User: The target is bacterial thioredoxin: MSEDSATVAVTDDSFSTDVLGSSKPVLVDFWATWCGPCKMVAPVLEEIAAEKGDQLTVAKIDVDVDANPATARDFQVVSIPTMILFKDGAPVKRIVGAKGKAALLRELSDAL

The starting nanobody is: QVQLVESGGALVQPGGSLRLSCAASGFTYDNYAERWYRQAPGKEREWVAGILIIGGYTSYEDSVEGRFTISRDDARNTVYLQMNSLKPEDTAVYYCTKVDWDGDYTNIEEYWGQGTQVTVSS

In silico complex, binder last:
Amino acid sequence: MSEDSATVAVTDDSFSTDVLGSSKPVLVDFWATWCGPCKMVAPVLEEIAAEKGDQLTVAKIDVDVDANPATARDFQVVSIPTMILFKDGAPVKRIVGAKGKAALLRELSDAL
Amino acid sequence: QVQLVESGGALVQPGGSLRLSCAASGFTYDNYAERWYRQAPGKEREWVAGILIIGGYTSYEDSVEGRFTISRDDARNTVYLQMNSLKPEDTAVYYCTKVDWDGDYTNIEEYWGQGTQVTVSS
Repeated sequence: MSEDSATVAVTDDSFSTDVLGSSKPVLVDFWATWCGPCKMVAPVLEEIAAEKGDQLTVAKIDVDVDANPATARDFQVVSIPTMILFKDGAPVKRIVGAKGKAALLRELSDAL
Repeated sequence: QVQLVESGGALVQPGGSLRLSCAASGFTYDNYAERWYRQAPGKEREWVAGILIIGGYTSYEDSVEGRFTISRDDARNTVYLQMNSLKPEDTAVYYCTKVDWDGDYTNIEEYWGQGTQVTVSS
């Protein structure tokens, strides 16, 4: 029996509505299935999403070959994992590389 | 130095239309967003709409989507908010803002105009 996920999936097509138009800040994780460090950060993101859901949406966008190339290009994501926090229709913070939970929460604290 | 000047605020009847303008002057980075916020008396300032220069993305708060349109005239370095089907709830001081950043998003600067009053009332 699989567990429910607190993170949400977004695509190039849904990005403007679900991320830029969101009433809450959205932390977007750019990831791919071949990316080992992305897999290491995924459970951390699930924990943050579950704990901070009143203040923050955690979204994931798959940037594997031929998946969702436009958003990564437009926001200059050149390595993965990369997380970008969006608030009020604009990017406000970039976090590159896998990070532990405490480090991610520190990076996010000024923006939430 | 970047300066933002809003104009176009007025008294209009419900159902009416109004176009706000925000002219920018001074130096800016190439990566930026322009946004409109509003603040009604006794309420917190709220985001209304945004436009990103890179990618041309536009975004809107739910209550204005379909009624308001944000747009930009690059030649005049001016952003607009076209407001249609105005309601008394849209009464507020409207502020334009510009947020610009370097390529890694770690240095972010935000600029605000002084605001323009929109009043929707019969």

Reply: All structures and outcomes here are computed, not measured, with each effect judged by comparing predicted interfaces.

User: Numbering sequentially along each chain, what happens with glutamate in place of the binder's Trp101 and asparagine in place of Tyr105?

Reply: The modelled interface deteriorates sharply, so the starting design remains the baseline. Both original CDR3 rings rest against the target's Pro91, and Tyr105 also lies along its Arg94. The mutant has no reliable predicted pose, plausibly because smaller, polar side chains cannot cover the proline's nonpolar ring as well.

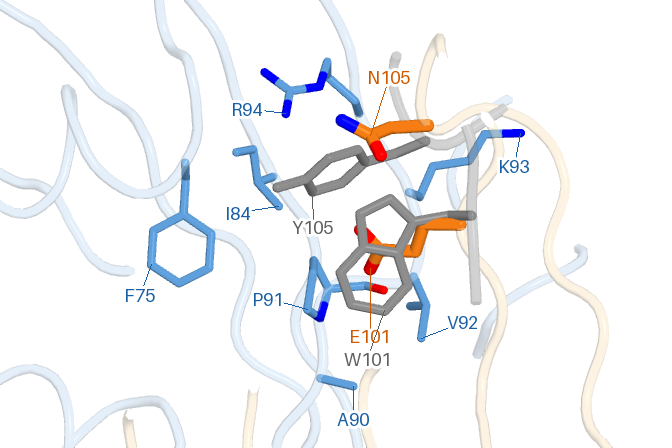
Glutamate at binder position 101 and asparagine at 105 near target Pro91 and Arg94, with old side chains gray, new ones orange and target residues blue. The close-ups each come from a single predicted structure, whose polar contacts are dashed; the discussion ignores those that don't recur across predictions.

User: What about phenylalanine in place of Arg35, with asparagine in place of Asp104?

Reply: This mutant underperforms badly in silico. Arg35 in CDR1 sits against the target's Asp88, while Asp104 in CDR3 only grazes target Arg94. The mutant cannot be placed with confidence. Removing a positive charge beside an aspartate is a likely cost, though the two substitutions are not separated.

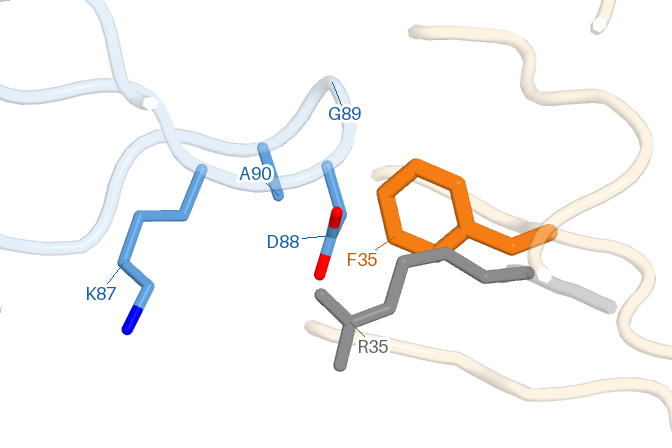
Phenylalanine in place of binder Arg35, beside target Lys87, Asp88 and Ala90.

User: And leucine in place of Asp104, with phenylalanine in place of Tyr105?

Reply: The modelled interface improves, and both substitutions enter the baseline. Phe105 keeps the tyrosine's contacts with target Pro91 and Arg94 and adds Lys93, while Leu104 brushes Arg94 as lightly as the aspartate does. This target strand may suit nonpolar partners, since lysine and arginine have long hydrocarbon stems beneath their charges. Either substitution could account for the gain.

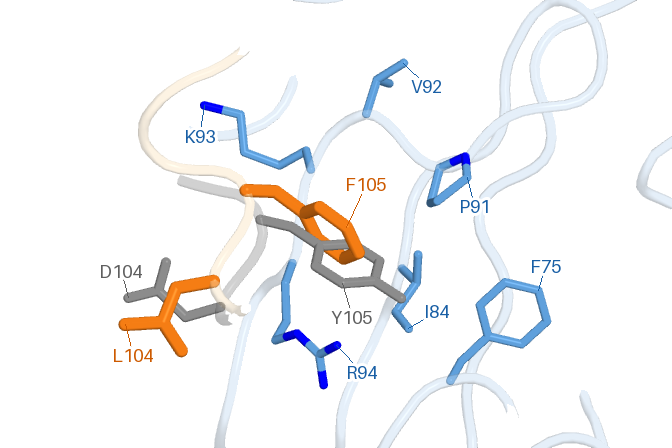
Leucine at binder position 104 and phenylalanine at 105, with target Pro91, Lys93 and Arg94.

User: How does alanine in place of Arg35 fare alongside lysine in place of Tyr57?

Reply: It underperforms the new baseline by a wide margin in silico. In that baseline, Arg35 hydrogen-bonds to the backbone of target Asp88. Tyr57 in CDR2 nestles among target Phe15, Leu20 and Phe75 and hydrogen-bonds to Asp74. No dependable pose emerges, perhaps because two anchors go at once: alanine lacks the reach, and lysine lacks the ring.

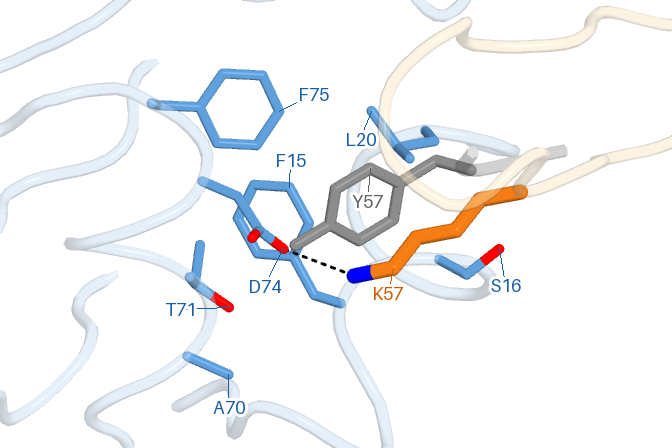
Lysine in place of binder Tyr57, among target Phe15, Leu20, Asp74 and Phe75.

User: Suppose the binder has tyrosine in place of Leu52 and asparagine in place of Leu104.

Reply: The modelled interface deteriorates greatly. Leu52 in CDR2 fits against a nonpolar patch of target Leu20, Phe75 and Ala90, whereas Leu104 hardly meets target Arg94. Tyrosine may be too bulky or polar for that patch, but the mutant's placement is too uncertain to show it.

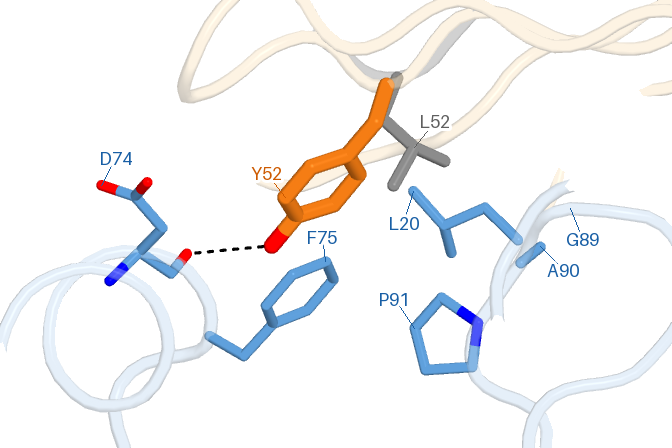
Tyrosine in place of binder Leu52, near target Leu20, Phe75 and Ala90.

User: What does histidine in place of Tyr57 do, again with asparagine in place of Leu104?

Reply: The mutant underperforms in silico. His57 hydrogen-bonds to target Ser16 and Asp74 and still meets Leu20, but gives up Phe15 and Phe75. Asn104 skims target Arg94 just as leucine does, and the binder's Trp47 loses target Gly89. An extra hydrogen bond seemingly does not repay the lost nonpolar contact.

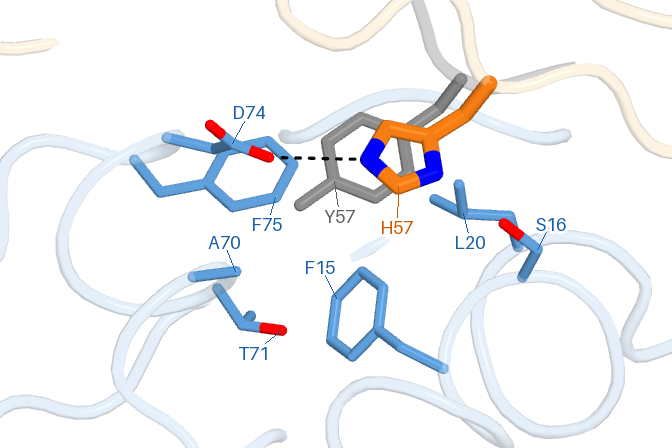
Histidine in place of binder Tyr57, with target Phe15, Ser16, Leu20, Asp74 and Phe75.

User: How about phenylalanine in place of Ala33 and lysine in place of Arg35?

Reply: A large deterioration of the modelled interface follows, with no trustworthy pose. In the baseline's CDR1, Ala33 just reaches target Ala90 and Arg35 engages target Asp88. Lysine keeps the charge but lacks arginine's flat, branched hydrogen-bonding group, and a ring at 33 might crowd the site. Either could be responsible.

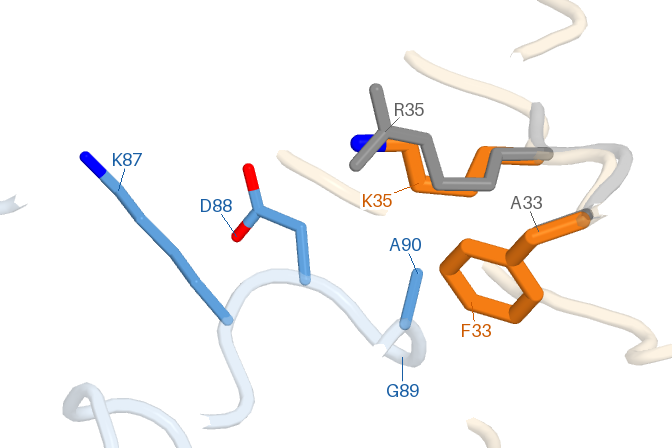
Phenylalanine at binder position 33 and lysine at 35, overlaid on the baseline pose near target Asp88 and Ala90.

User: What comes of isoleucine in place of Ser59, with tyrosine in place of Phe105?

Reply: In silico, it underperforms severely. The baseline's Ser59 in CDR2 lies against target Leu20, and Phe105 against target Pro91, Lys93 and Arg94. The mutant's own contacts cannot be read reliably. Since the starting design accommodates Tyr105, suspicion falls more on the bulky, branched isoleucine.

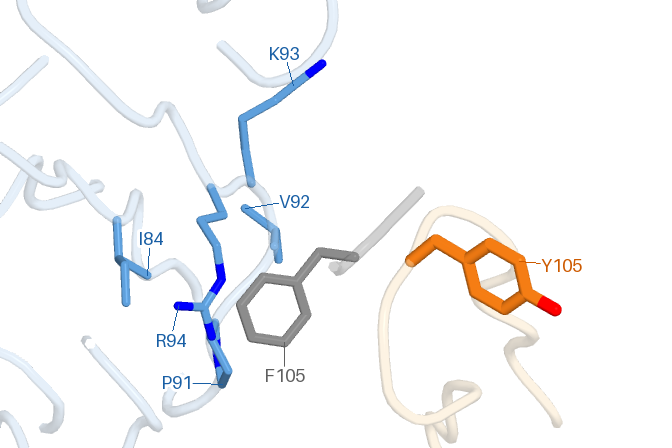
Tyrosine in place of binder Phe105, overlaid on the baseline pose beside target Pro91, Lys93 and Arg94.

User: And leucine in place of both Val99 and Phe105?

Reply: This mutant outperforms the baseline in silico and replaces it. Val99 in CDR3 has no consistent target contact, but the longer Leu99 lightly reaches Ala90, Pro91 and Val92. Leu105 retains target Pro91, Lys93 and Arg94 and adds Val92, so an aromatic ring appears unnecessary there. The binder's Arg35 also gains a hydrogen bond to the backbone of target Lys87. Together, the leucines may seat the loop more snugly on the strand.

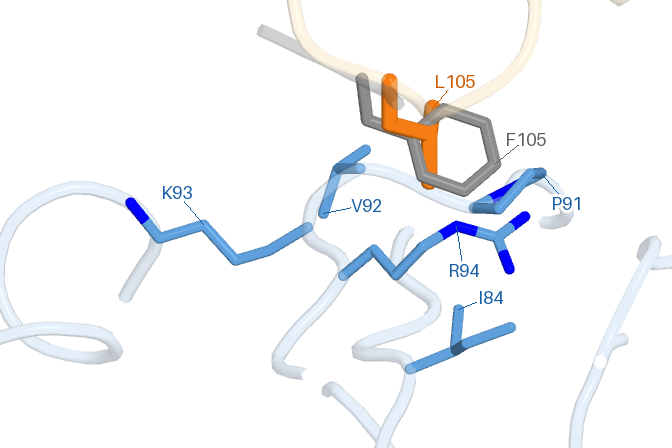
Leucine in place of binder Phe105, along target Pro91, Val92, Lys93 and Arg94.

User: What is the effect of arginine in place of Leu52 and glutamine in place of Leu104?

Reply: The modelled interface deteriorates steeply, and no convincing pose is predicted. Leu104 has only a glancing contact with target Arg94 to lose. Leu52, however, faces target Leu20, Phe75 and Ala90, where burying a long, charged side chain would probably be costly.

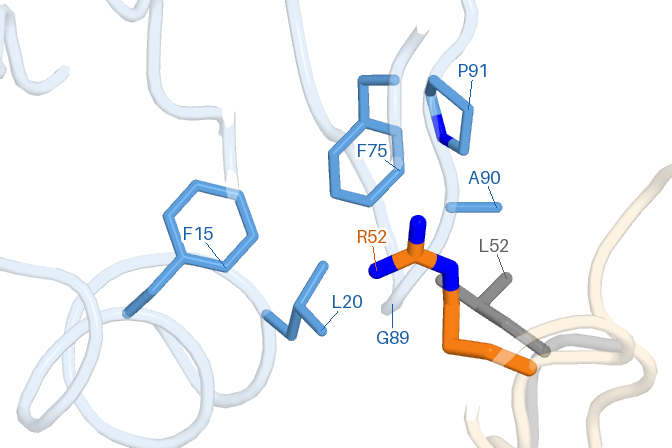
Arginine in place of binder Leu52, overlaid on the baseline pose near target Leu20, Phe75 and Ala90.

User: Take lysine in place of Ile54, together with isoleucine in place of Ser59.

Reply: That pair underperforms heavily in silico. Ile54 in CDR2 leans on target Phe75, whereas Lys54 merely brushes Asp74 and Gln76. Ile59 still meets target Leu20, but other contacts shift: binder Leu52 trades target Ala90 for Pro91, Trp47 loses target Gly89, and Arg35 loses its bond to target Lys87. Both mutants carrying Ile59 fare poorly, hinting that it crowds the site, though neither isolates it.

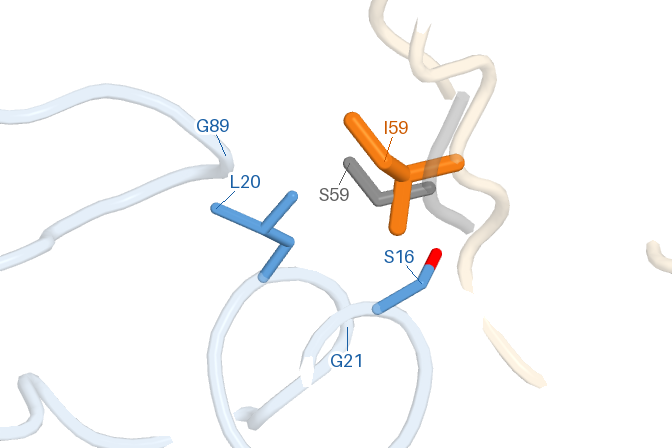
Isoleucine in place of binder Ser59, with target Ser16, Leu20, Gly21 and Gly89.

User: What about methionine in place of Glu34 and serine in place of Ile53?

Reply: Here the modelled interface improves, and both are carried forward. Neither position 34 in CDR1 nor 53 in CDR2 makes a stable target contact before or after, and binder Leu52 even loses target Leu20. The contacts do not explain the gain.

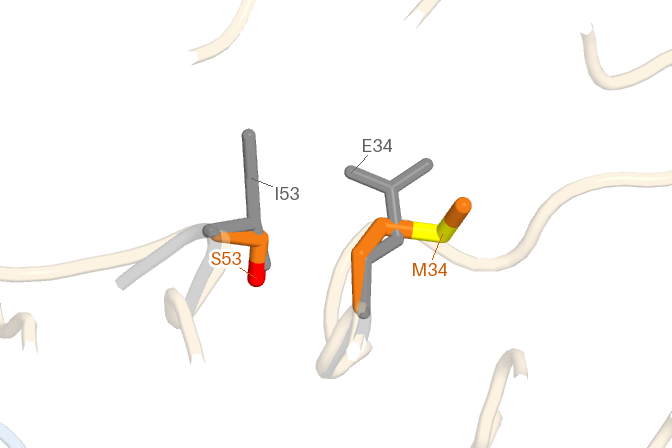
Methionine in place of binder Glu34 and serine in place of Ile53, with no target residue near enough to draw.

User: How does the binder do with histidine in place of Arg35 and phenylalanine in place of Tyr57?

Reply: It underperforms the updated baseline by far in silico, and its pose is unresolved. Histidine is shorter than arginine and mostly neutral, so it may miss the backbone of target Lys87 and Asp88. Phenylalanine keeps a ring for target Phe15, Leu20 and Phe75 but has no hydroxyl for Asp74. How the loss divides between them is unknown.

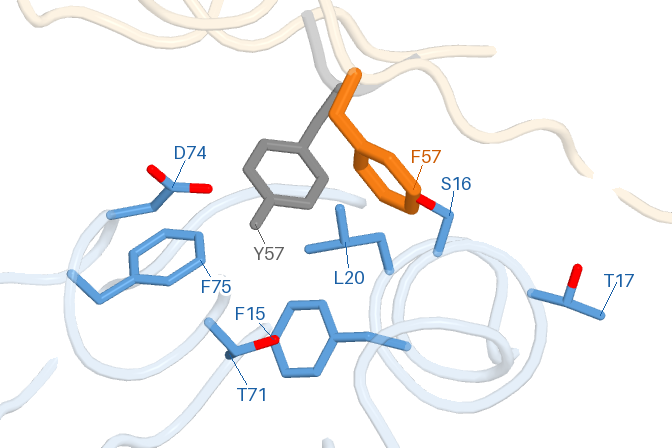
Phenylalanine in place of binder Tyr57, overlaid on the baseline pose among target Phe15, Leu20, Asp74 and Phe75.

User: And with tryptophan in place of Leu52 and glutamine in place of Gly103?

Reply: The modelled interface deteriorates drastically. Trp52 leaves target Phe75 and Ala90 for Leu20 and Gly89, hydrogen-bonding to the latter's backbone. In CDR3, Gln103 firms up glycine's faint contacts, resting on target Gln76 and bonding through its own backbone to Arg94, while Leu99 settles onto target Ala90. Yet binder Arg35 loses its bond to target Lys87 and its packing against Asp88, and Trp47 loses its bond to the Asp88 backbone. The disruption around that aspartate appears to outweigh the new contacts.

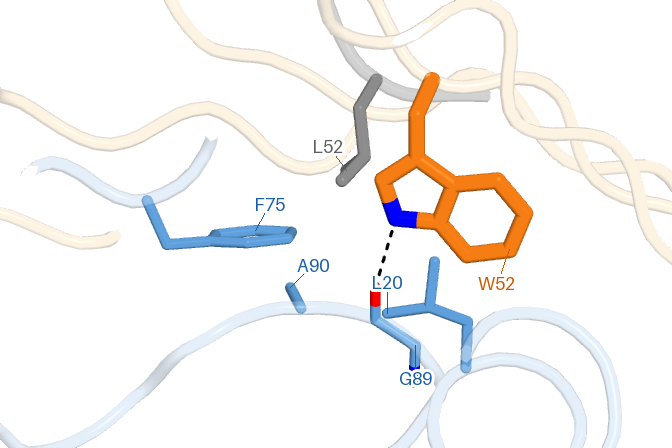
Tryptophan in place of binder Leu52, with target Leu20, Phe75, Gly89 and Ala90.

User: What follows from tyrosine in place of Ile54 and valine in place of Trp101?

Reply: This combination underperforms in silico. Position 54 switches from target Asp74, its partner in the current baseline, to Phe75, and binder Gly103 gains a backbone hydrogen bond to target Arg94. Val101, though, scarcely reaches the target's Pro91, which tryptophan covers. That lost coverage is a plausible cause.

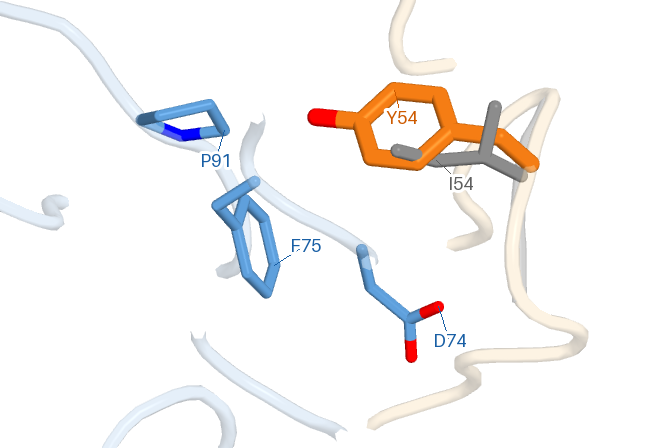
Tyrosine in place of binder Ile54, near target Asp74, Phe75 and Pro91.

User: Consider asparagine in place of Ser59 and tyrosine in place of Trp101.

Reply: With these, the modelled interface deteriorates. Asn59 keeps target Leu20 and adds a hydrogen bond to Ser16, and Tyr101 still rests on target Pro91, but binder Trp47 loses target Gly89. Extra bulk at 59 or a smaller ring at 101 might matter, though the contacts offer no clear explanation.

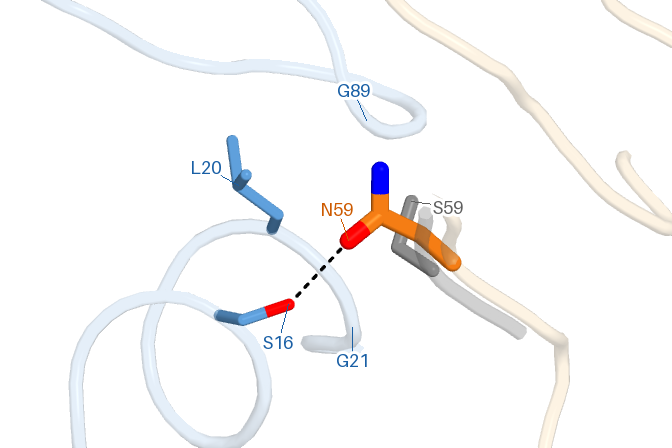
Asparagine in place of binder Ser59, beside target Ser16, Leu20 and Gly89.

User: What about arginine in place of Tyr57, with phenylalanine in place of Leu105?

Reply: The mutant underperforms greatly in silico. Arg57 forms a salt bridge with target Asp74, hydrogen-bonds to Thr71 and keeps Leu20, but loses Phe15 and Phe75. Phe105 holds target Pro91 and Arg94 without Lys93. Elsewhere, binder Ile108 loses target Val92, while Leu52 regains target Leu20. As an earlier baseline tolerates Phe105, the likelier problem is that charge pairing cannot replace the ring at 57.

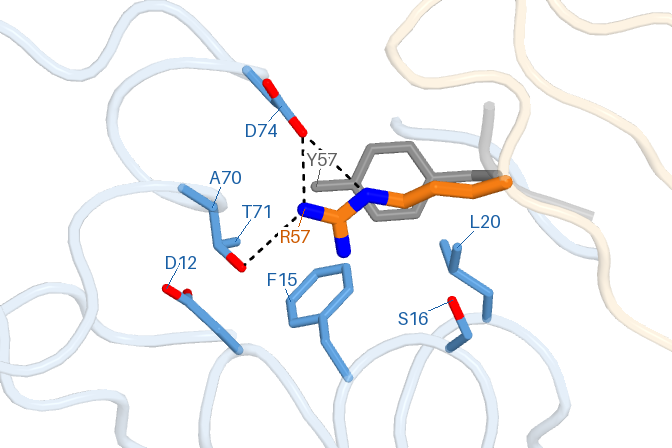
Arginine in place of binder Tyr57, with target Phe15, Leu20, Thr71 and Asp74.

User: And asparagine in place of Arg35, with leucine in place of Tyr57?

Reply: The modelled interface deteriorates severely, leaving no credible pose. Asparagine is probably too short to reproduce arginine's bonds to target Lys87 and Asp88. Leucine offers less surface to target Phe15, Leu20 and Phe75, and its side chain cannot hydrogen-bond to Asp74.

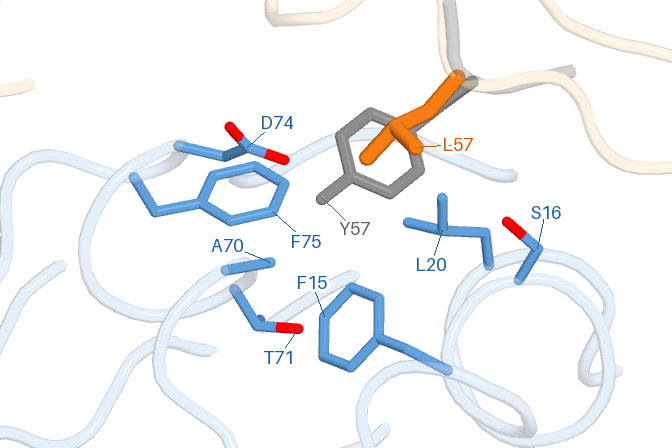
Leucine in place of binder Tyr57, among target Phe15, Leu20, Asp74 and Phe75.

User: Which design comes out best overall?

Reply: The one with methionine in place of Glu34, serine in place of Ile53, and leucine in place of Val99, Asp104 and Tyr105. It far outperforms the start in silico, and its interface is confidently predicted.

Its sequence is: QVQLVESGGALVQPGGSLRLSCAASGFTYDNYAMRWYRQAPGKEREWVAGILSIGGYTSYEDSVEGRFTISRDDARNTVYLQMNSLKPEDTAVYYCTKLDWDGLLTNIEEYWGQGTQVTVSS

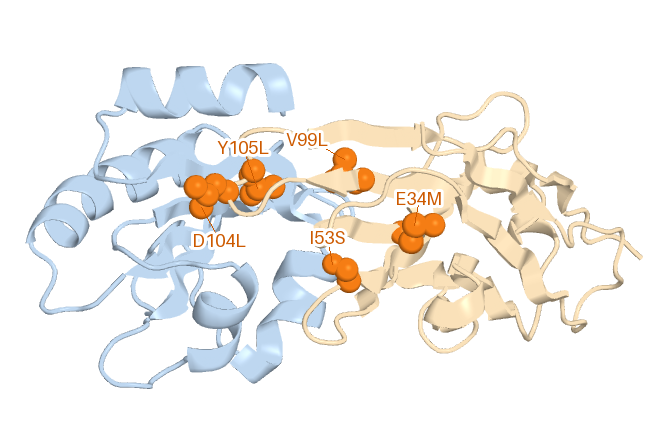
The whole final complex, with the target pale blue, the binder pale orange and side chains that differ from the start as orange spheres.

User: What does this target want from a binder?

Reply: The predictions favor three contact regions, although paired substitutions make each position's role an inference. At the target's Asp88 loop, they favor binder Arg35, which hydrogen-bonds to the backbone of Lys87 and Asp88. The framework's Tyr37 and Trp47, never varied, also bond to that aspartate.

At the target's helices, they favor binder Tyr57, with a ring for Phe15, Leu20 and Phe75 and a hydroxyl for Asp74. Around it, the preferred binder residues are the medium-sized, nonpolar Leu52 and Ile54 and the small Ser59.

Along the target strand from Pro91 to Arg94, they favor hydrophobic CDR3 side chains: a broad Trp101 over Pro91, Leu105 along the strand and Ile108 against Val92, with Leu99 and Leu104 at the margins. The binder's Met34 and Ser53 are favored as a pair without steady target contact.

The predictions argue against replacing binder Arg35 or Tyr57, putting bulky or charged residues at 52, enlarging 59 or shrinking 101. New hydrogen bonds or a salt bridge do not rescue mutants that give up nonpolar packing or contacts around the target's Asp88.